# Antibody substitutions against a Pseudomonas addiction module antidote protein

The target is the addiction module antidote protein from an unclassified Pseudomonas: MKVKEEFKPYDVLDYLDTPEDMAGYLDACLKEDQGDGVLVLKALGNIARAHGMTQISQDMGMDMDSLSKALSNEGNPDLETIMKVIKALGLKLHATT

The starting antibody Fv, with heavy (HC) and light (LC) chains each numbered sequentially: VH: EVQLVESGGGLVQPGGSLRLSCAASGFNIIDFIIHWVRQAPGKGLEWVASINPEDDDTYYADSVKGRFTISADTSKNTAYLQMNSLRAEDTAVYYCARSKLHDDDKTPRYLRYWGQGTLVTVSS VL: DIQMTQSPSSLSASVGDRVTITCRASQDISDYLAWYQQKPGKAPKLLIYSADRLRSGVPSRFSGSRSGTDFTLTISSLQPEDFATYYCQQAVDDSYELTFGQGTKVEIK

This is the structural model for those sequences.
Amino acid sequence: MKVKEEFKPYDVLDYLDTPEDMAGYLDACLKEDQGDGVLVLKALGNIARAHGMTQISQDMGMDMDSLSKALSNEGNPDLETIMKVIKALGLKLHATT
Amino acid sequence: EVQLVESGGGLVQPGGSLRLSCAASGFNIIDFIIHWVRQAPGKGLEWVASINPEDDDTYYADSVKGRFTISADTSKNTAYLQMNSLRAEDTAVYYCARSKLHDDDKTPRYLRYWGQGTLVTVSS
Amino acid sequence: DIQMTQSPSSLSASVGDRVTITCRASQDISDYLAWYQQKPGKAPKLLIYSADRLRSGVPSRFSGSRSGTDFTLTISSLQPEDFATYYCQQAVDDSYELTFGQGTKVEIK
């Protein structure tokens, strides 16, 4: 139940506080993604904004304009960029069957 | 680790000046809103000032307007509170705190991370 | 300006008691309200945001609720480590001001 729908749209950034919150959110989006990466890219963008876009830009050595474009809803980042973002966020991917 | 460390507190006479520093580590202050909150001995919390370091927008409580100036130096990852014309009622522990910054300026200001505070005593 | 009226100013309770603290906003603030816990000599810690959402790591005995402009912090079974002062804070972005309630000191008898 989304308490904020009565007055304001739900804003996921409000609850992405700790690394555990961010990891749980990414896991949920990986589970629900239809296989096209749309939800995963949206999740990475939201997590990056909650973490701090400037900090990620500095950690990756990627300029802010390029990072922002790559993580936008219209972005199409390559696998290297995605893996570098995940690493900069302090997250690790783990595969299960 | 996200960490905020205040410094610069001390004893000062009424009418004097003091500058507080809030050194941030584990994050870049340009990505967040920085706040000063004070607490007089035995009293409650009182918001003092806020800054959005990205555009240097600043906001002040009425009790400090014209006397205090909040600023940020993003190259040093540090926020400051310049306190002028100090009064006895400014005696307090001063905390810096961080809240999230949203692109659309409609961010609720939940103070998720706080420093340990620095004591300012204004006394003759 | 939004004012936050917090009550009671202090209370005494025994371990295991249910404790309720209230905060009233002078105007509609939606669910943009936070609760903080502060122990002596320490900085405040955020417990609850958005009126009823527990921050990660906060024990489940803490809960928040909203009815109109009245907000409630409840501790379902008070523990010795819950001896502290609690503050509400309106977080409405429109005013850019942050306003705290006056605080509630919870003393364990």

All structures and binding effects here are model predictions, so experiments might show something different.

## HC N28L + HC R112K

In CDR-H1, HC N28 rests against target T54 and hydrogen bonds with Q55 and Q58. In CDR-H3, HC R112 forms a salt bridge with target D17 and bonds to the backbone of D14. What do leucine and lysine do here?

Result: Predicted binding is stronger, and this design becomes the baseline. HC L28 lies against target T54 and Q55 without the hydrogen bonds, while HC K112 keeps arginine's contacts. The pose shifts: HC K100 gains salt bridges to target D11 and D14 but loses its bond to the L16 backbone, HC Y110 meets target D14, and HC H102 leaves target L13. Better charge pairing may explain the gain, though neither substitution is tested alone.

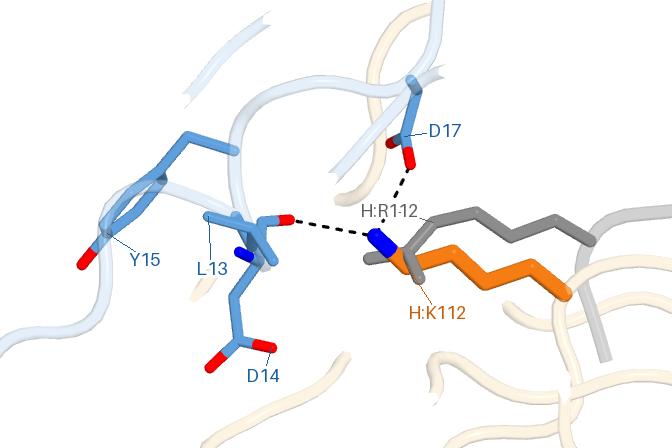
HC R112K, with the old side chain gray, the new one orange, and target L13, D14, Y15 and D17 blue. These views use one predicted model apiece and draw its polar contacts as dashes; the text counts only contacts that most of the models share.

## HC L28G + LC S50D

HC L28 lies against target T54 and Q55, and LC S50 in CDR-L2 grazes target D14. What follows when the first loses its side chain and the second becomes acidic?

Result: The design ranks far lower, with no reliable pose, so the baseline stays. Glycine probably sacrifices packing, and aspartate may repel target D14.

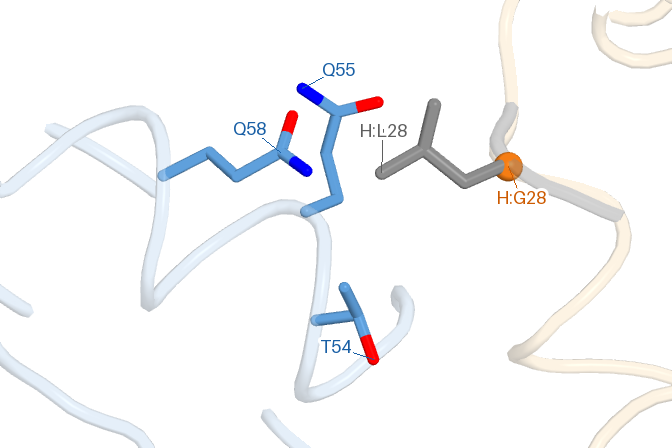
HC L28G, overlaid on the baseline pose beside target T54, Q55 and Q58.

## HC D31Q + LC S56N

HC D31 in CDR-H1 sits against target G52 and T54, hydrogen bonding to the T54 side chain and the backbone of M53, T54 and Q55. LC S56 in CDR-L2 brushes target D17, T18 and D21. How do neutral amides compare?

Result: This is expected to be a much weaker binder than the baseline, and its placement is uncertain. Aspartate suits the exposed backbone NH groups at the start of a helix, an arrangement that the longer, uncharged glutamine may not reproduce.

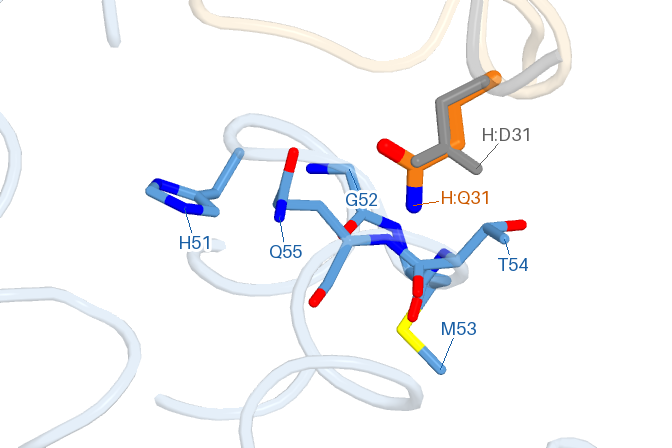
HC D31Q, overlaid on the baseline pose near target G52, M53, T54 and Q55.

## HC L28E + LC Y32V + LC S56G

HC L28 contacts target T54 and Q55. LC Y32 in CDR-L1 just reaches target P9, and LC S56 skims target D17, T18 and D21. What comes of adding an HC charge and shrinking both LC side chains?

Result: Predicted binding is far weaker than the baseline's. No dependable pose shows why, but glutamate may be a poor replacement for leucine's nonpolar surface, and the smaller LC residues may loosen their loops.

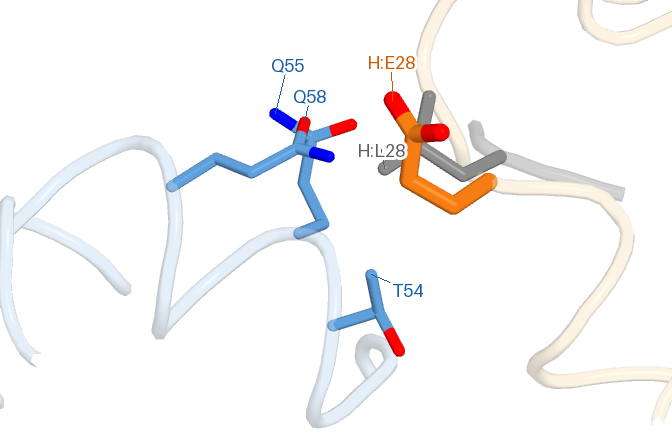
HC L28E beside target T54, Q55 and Q58.

## HC D31P + LC R55E

HC D31 bonds to the target backbone from M53 to Q55, while LC R55 in CDR-L2 forms a salt bridge with target D17. How does a proline fare alongside a charge reversal?

Result: The pair ranks far lower than the baseline and yields no trustworthy pose. Proline's side chain cannot accept hydrogen bonds, and glutamate would face target D17 with a like charge, so either could be responsible.

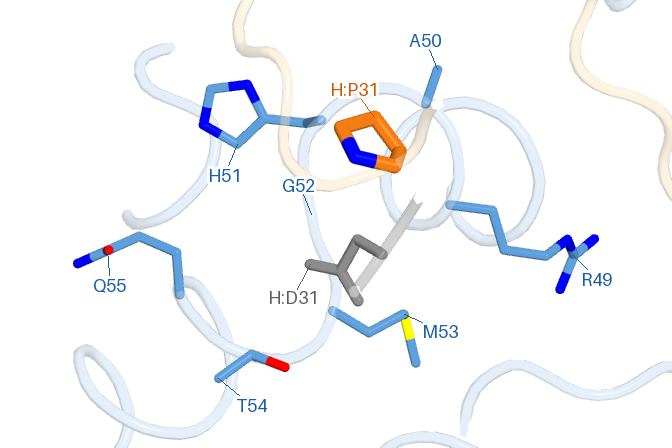
HC D31P with the target stretch from R49 to Q55.

## HC D31S + HC H102D

HC D31 bonds to the start of the target helix at M53, and HC H102 in CDR-H3 hydrogen bonds to target D11. What happens with serine and aspartate in their places?

Result: A much weaker binder is expected, with no settled pose, and the baseline is kept. Serine may be too short to span the helix end, while the new aspartate probably repels target D11.

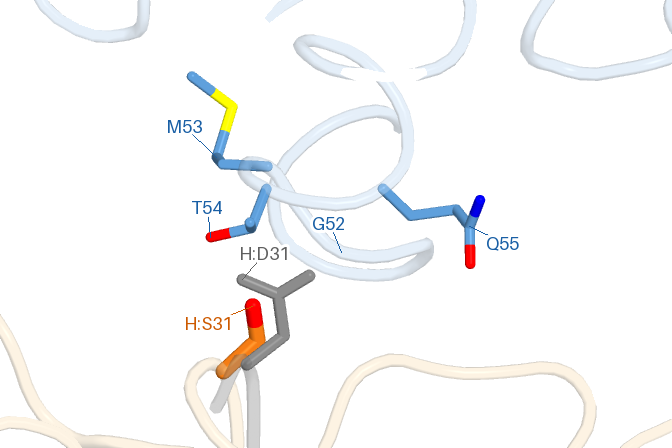
HC D31S, overlaid on the baseline pose near target G52, M53, T54 and Q55.

## HC F27E + LC Y32M + LC R55K

HC F27 in CDR-H1 lightly touches target Q55, LC Y32 grazes target P9, and LC R55 pairs with target D17. What is the effect of replacing both aromatic rings and exchanging arginine for lysine?

Result: Against the baseline, predicted binding is much weaker, and no contacts can be assigned with confidence. The rings' faint contacts explain little. HC F27 may support the shape of its loop, or lysine may reach target D17 less well.

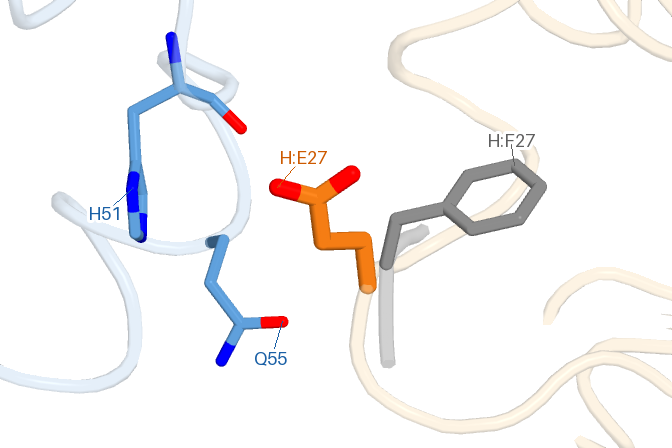
HC F27E near target H51 and Q55.

## HC D31N + LC Y32I

HC D31 hydrogen bonds to target T54 and the surrounding backbone, whereas LC Y32 only brushes target P9. How does aspartate's neutral counterpart perform together with isoleucine?

Result: This design ranks far lower than the baseline and cannot be placed reliably. Asparagine nearly matches aspartate in shape, which suggests that the charged carboxylate matters, although LC Y32I may contribute.

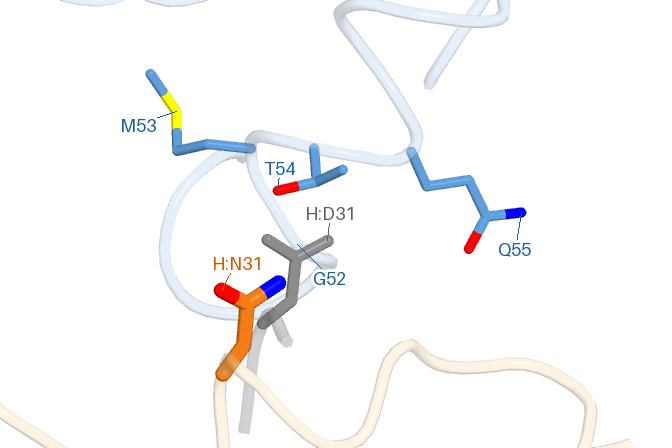
HC D31N beside target G52, M53, T54 and Q55.

## HC L28D + HC F32M

Both positions belong to CDR-H1, where HC L28 rests on target T54 and Q55 and HC F32 skims target A50 and H51. What do aspartate and methionine change?

Result: Predicted binding is far weaker, the pose is uncertain, and the baseline stands. As with glutamate, an acid may fit poorly at HC 28, and losing the ring could also unsettle the loop.

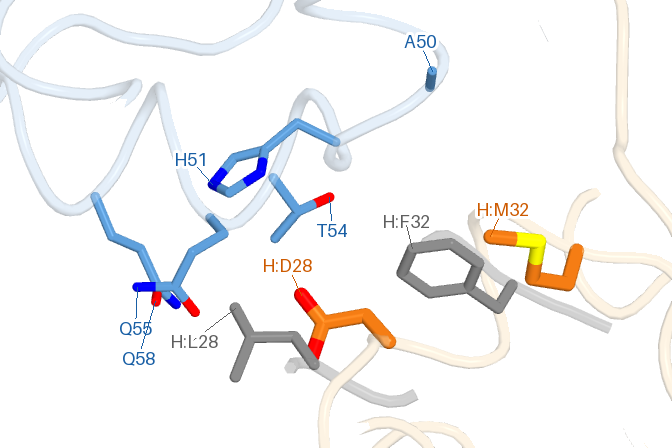
HC L28D + HC F32M with target A50, H51, T54, Q55 and Q58.

## HC D31Y + LC Y49K

HC D31 caps the target helix beginning at M53. LC Y49, a framework residue, lies against target D14 and Y15 and bonds to the D14 backbone. What if the first becomes tyrosine and the second lysine?

Result: The design is expected to be a far weaker binder than the baseline, with no credible pose. Tyrosine may crowd the helix end, and lysine lacks the flat packing surface of LC Y49, even if its charge suits target D14.

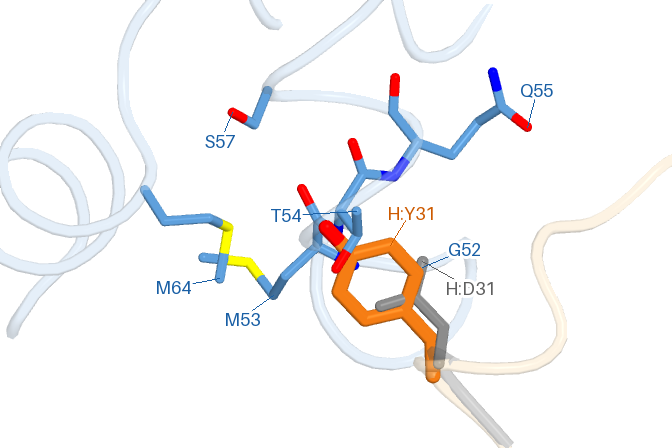
HC D31Y, overlaid on the baseline pose near target G52 to Q55, S57 and M64.

## HC Y113N + LC S30D

HC Y113 in CDR-H3 hydrogen bonds to the backbone of target D17, and LC S30 in CDR-L1 just reaches target K8. Where do asparagine and aspartate leave the design?

Result: It ranks higher, and both substitutions join the baseline. Neither new residue touches the target consistently. HC K112 gains a bond to the target L13 backbone and LC R55 settles against target D17, while LC Y49 loses its bond to target D14 and LC R53 lets go of target Y15. These exchanges do not clearly explain the gain, though LC D30 might attract target K8 from a distance.

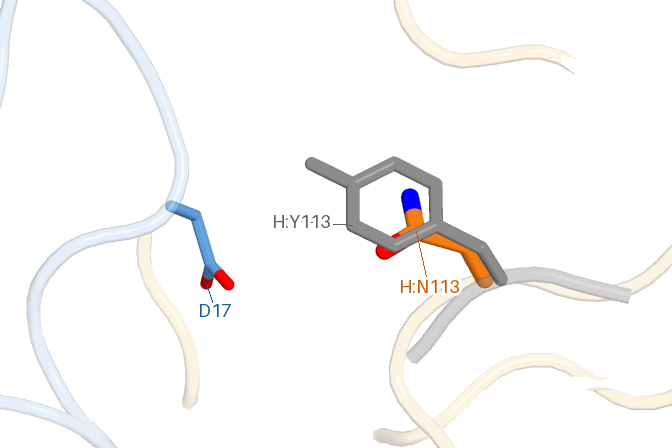
HC Y113N near target D17.

## HC D31F + HC Y110F

HC D31 now bonds to target T54 and the backbone of T54 and Q55, while HC Y110 in CDR-H3 leans on target D14. How does phenylalanine do at both positions?

Result: Much weaker binding is predicted, without a reliable pose, so neither substitution is kept. A phenyl ring cannot replace aspartate's hydrogen bonds, which seems a likelier cause than the hydroxyl lost at HC 110.

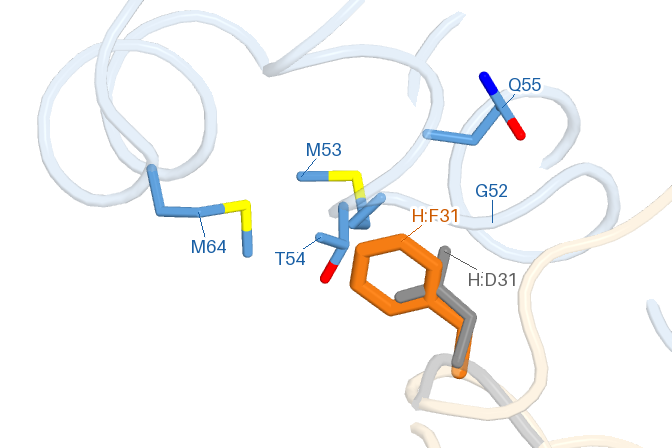
HC D31F, overlaid on the baseline pose near target G52 to Q55 and M64.

## LC Y32F + LC S50N + LC D93G

In the current baseline, LC Y32 and LC D93, the latter in CDR-L3, make no lasting target contact, and LC S50 grazes target D14. What do phenylalanine, asparagine and glycine bring to LC 32, 50 and 93?

Result: This is expected to be a stronger binder, and it becomes the baseline. LC N50 forms a backbone hydrogen bond with target K8, while LC F32 and LC G93 have no steady contact. The new bond is a plausible reason, but indirect effects of the other substitutions cannot be excluded.

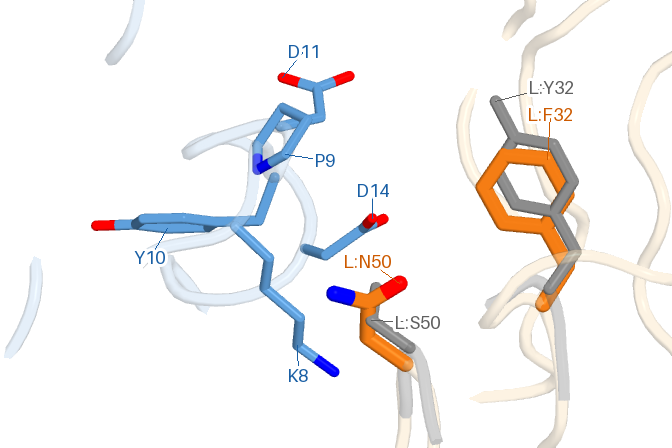
LC S50N + LC Y32F with target K8, P9, Y10, D11 and D14.

## HC L28V + HC Y110W + LC Y49W

HC L28 contacts target T54 and Q55, HC Y110 meets target D14, and LC Y49 lies against target D14 and Y15. What follows from a shorter aliphatic side chain and larger rings?

Result: The design ranks lower, leaving the baseline in place. Each position keeps its packing partners, and HC W110 adds a hydrogen bond to target D14. HC D31 and HC K100 gain bonds to the target backbone, but HC K100 loses its salt bridge to target D11 and its packing against D14, and HC I30 leaves target T54. The altered sizes may displace neighbours whose contacts are worth more than the added bonds.

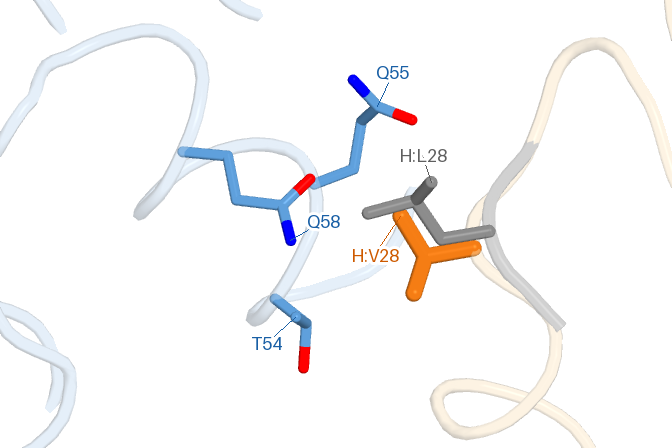
HC L28V beside target T54, Q55 and Q58.

## HC L28T + LC N50Q

HC L28 rests on target T54 and Q55, and LC N50 has its backbone hydrogen bond with target K8. How do a small polar side chain and a longer amide compare?

Result: Predicted binding is far weaker, and the baseline is retained. HC T28 still touches target T54 and hydrogen bonds to Q55 and Q58, and HC D31 adds a bond to the target M53 backbone. However, LC Q50 makes no steady contact, and LC D52 loses its salt bridge to target K8. Releasing K8 may be the main cost, possibly along with leucine's lost packing.

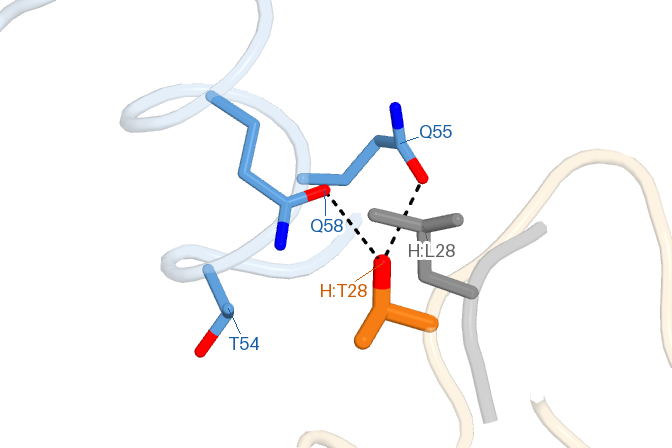
HC L28T beside target T54, Q55 and Q58.

## The final design and what the target wants

The best design carries HC N28L + HC R112K + HC Y113N + LC S30D + LC Y32F + LC S50N + LC D93G. It ranks far higher than the starting antibody, and its interface is predicted with confidence.

Final sequence: VH: EVQLVESGGGLVQPGGSLRLSCAASGFLIIDFIIHWVRQAPGKGLEWVASINPEDDDTYYADSVKGRFTISADTSKNTAYLQMNSLRAEDTAVYYCARSKLHDDDKTPRYLKNWGQGTLVTVSS VL: DIQMTQSPSSLSASVGDRVTITCRASQDIDDFLAWYQQKPGKAPKLLIYNADRLRSGVPSRFSGSRSGTDFTLTISSLQPEDFATYYCQQAVGDSYELTFGQGTKVEIK

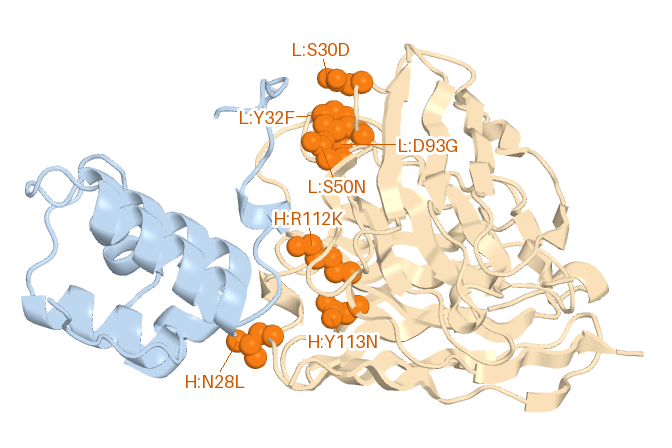
The whole final complex, with the target pale blue, the binder pale orange, and side chains that differ from the start as orange spheres.

At the target helix beginning at M53, the predictions favor aspartate at HC 31 to accept hydrogen bonds, with nonpolar HC L28 and HC I30 against target T54. Every design that replaces HC D31 or HC L28 ranks lower, although each also carries other substitutions.

Along the acidic patch of target D11, D14 and D17, they favor positive side chains at HC K100, HC K112 and LC R55, with tyrosines at HC 110 and LC 49 for packing. Target K8 is met by acidic LC D31 and LC D52 and by the short amide LC N50. At the edges, LC R53 rests on target Y10 and LC S56 bonds to target D21.

The predictions argue against acids facing the acidic patch, glycine or acids at HC 28, and neutral or bulky replacements at HC 31. They also suggest keeping a ring at LC 32 and avoiding extra hydrogen bonds that come at the expense of salt bridges.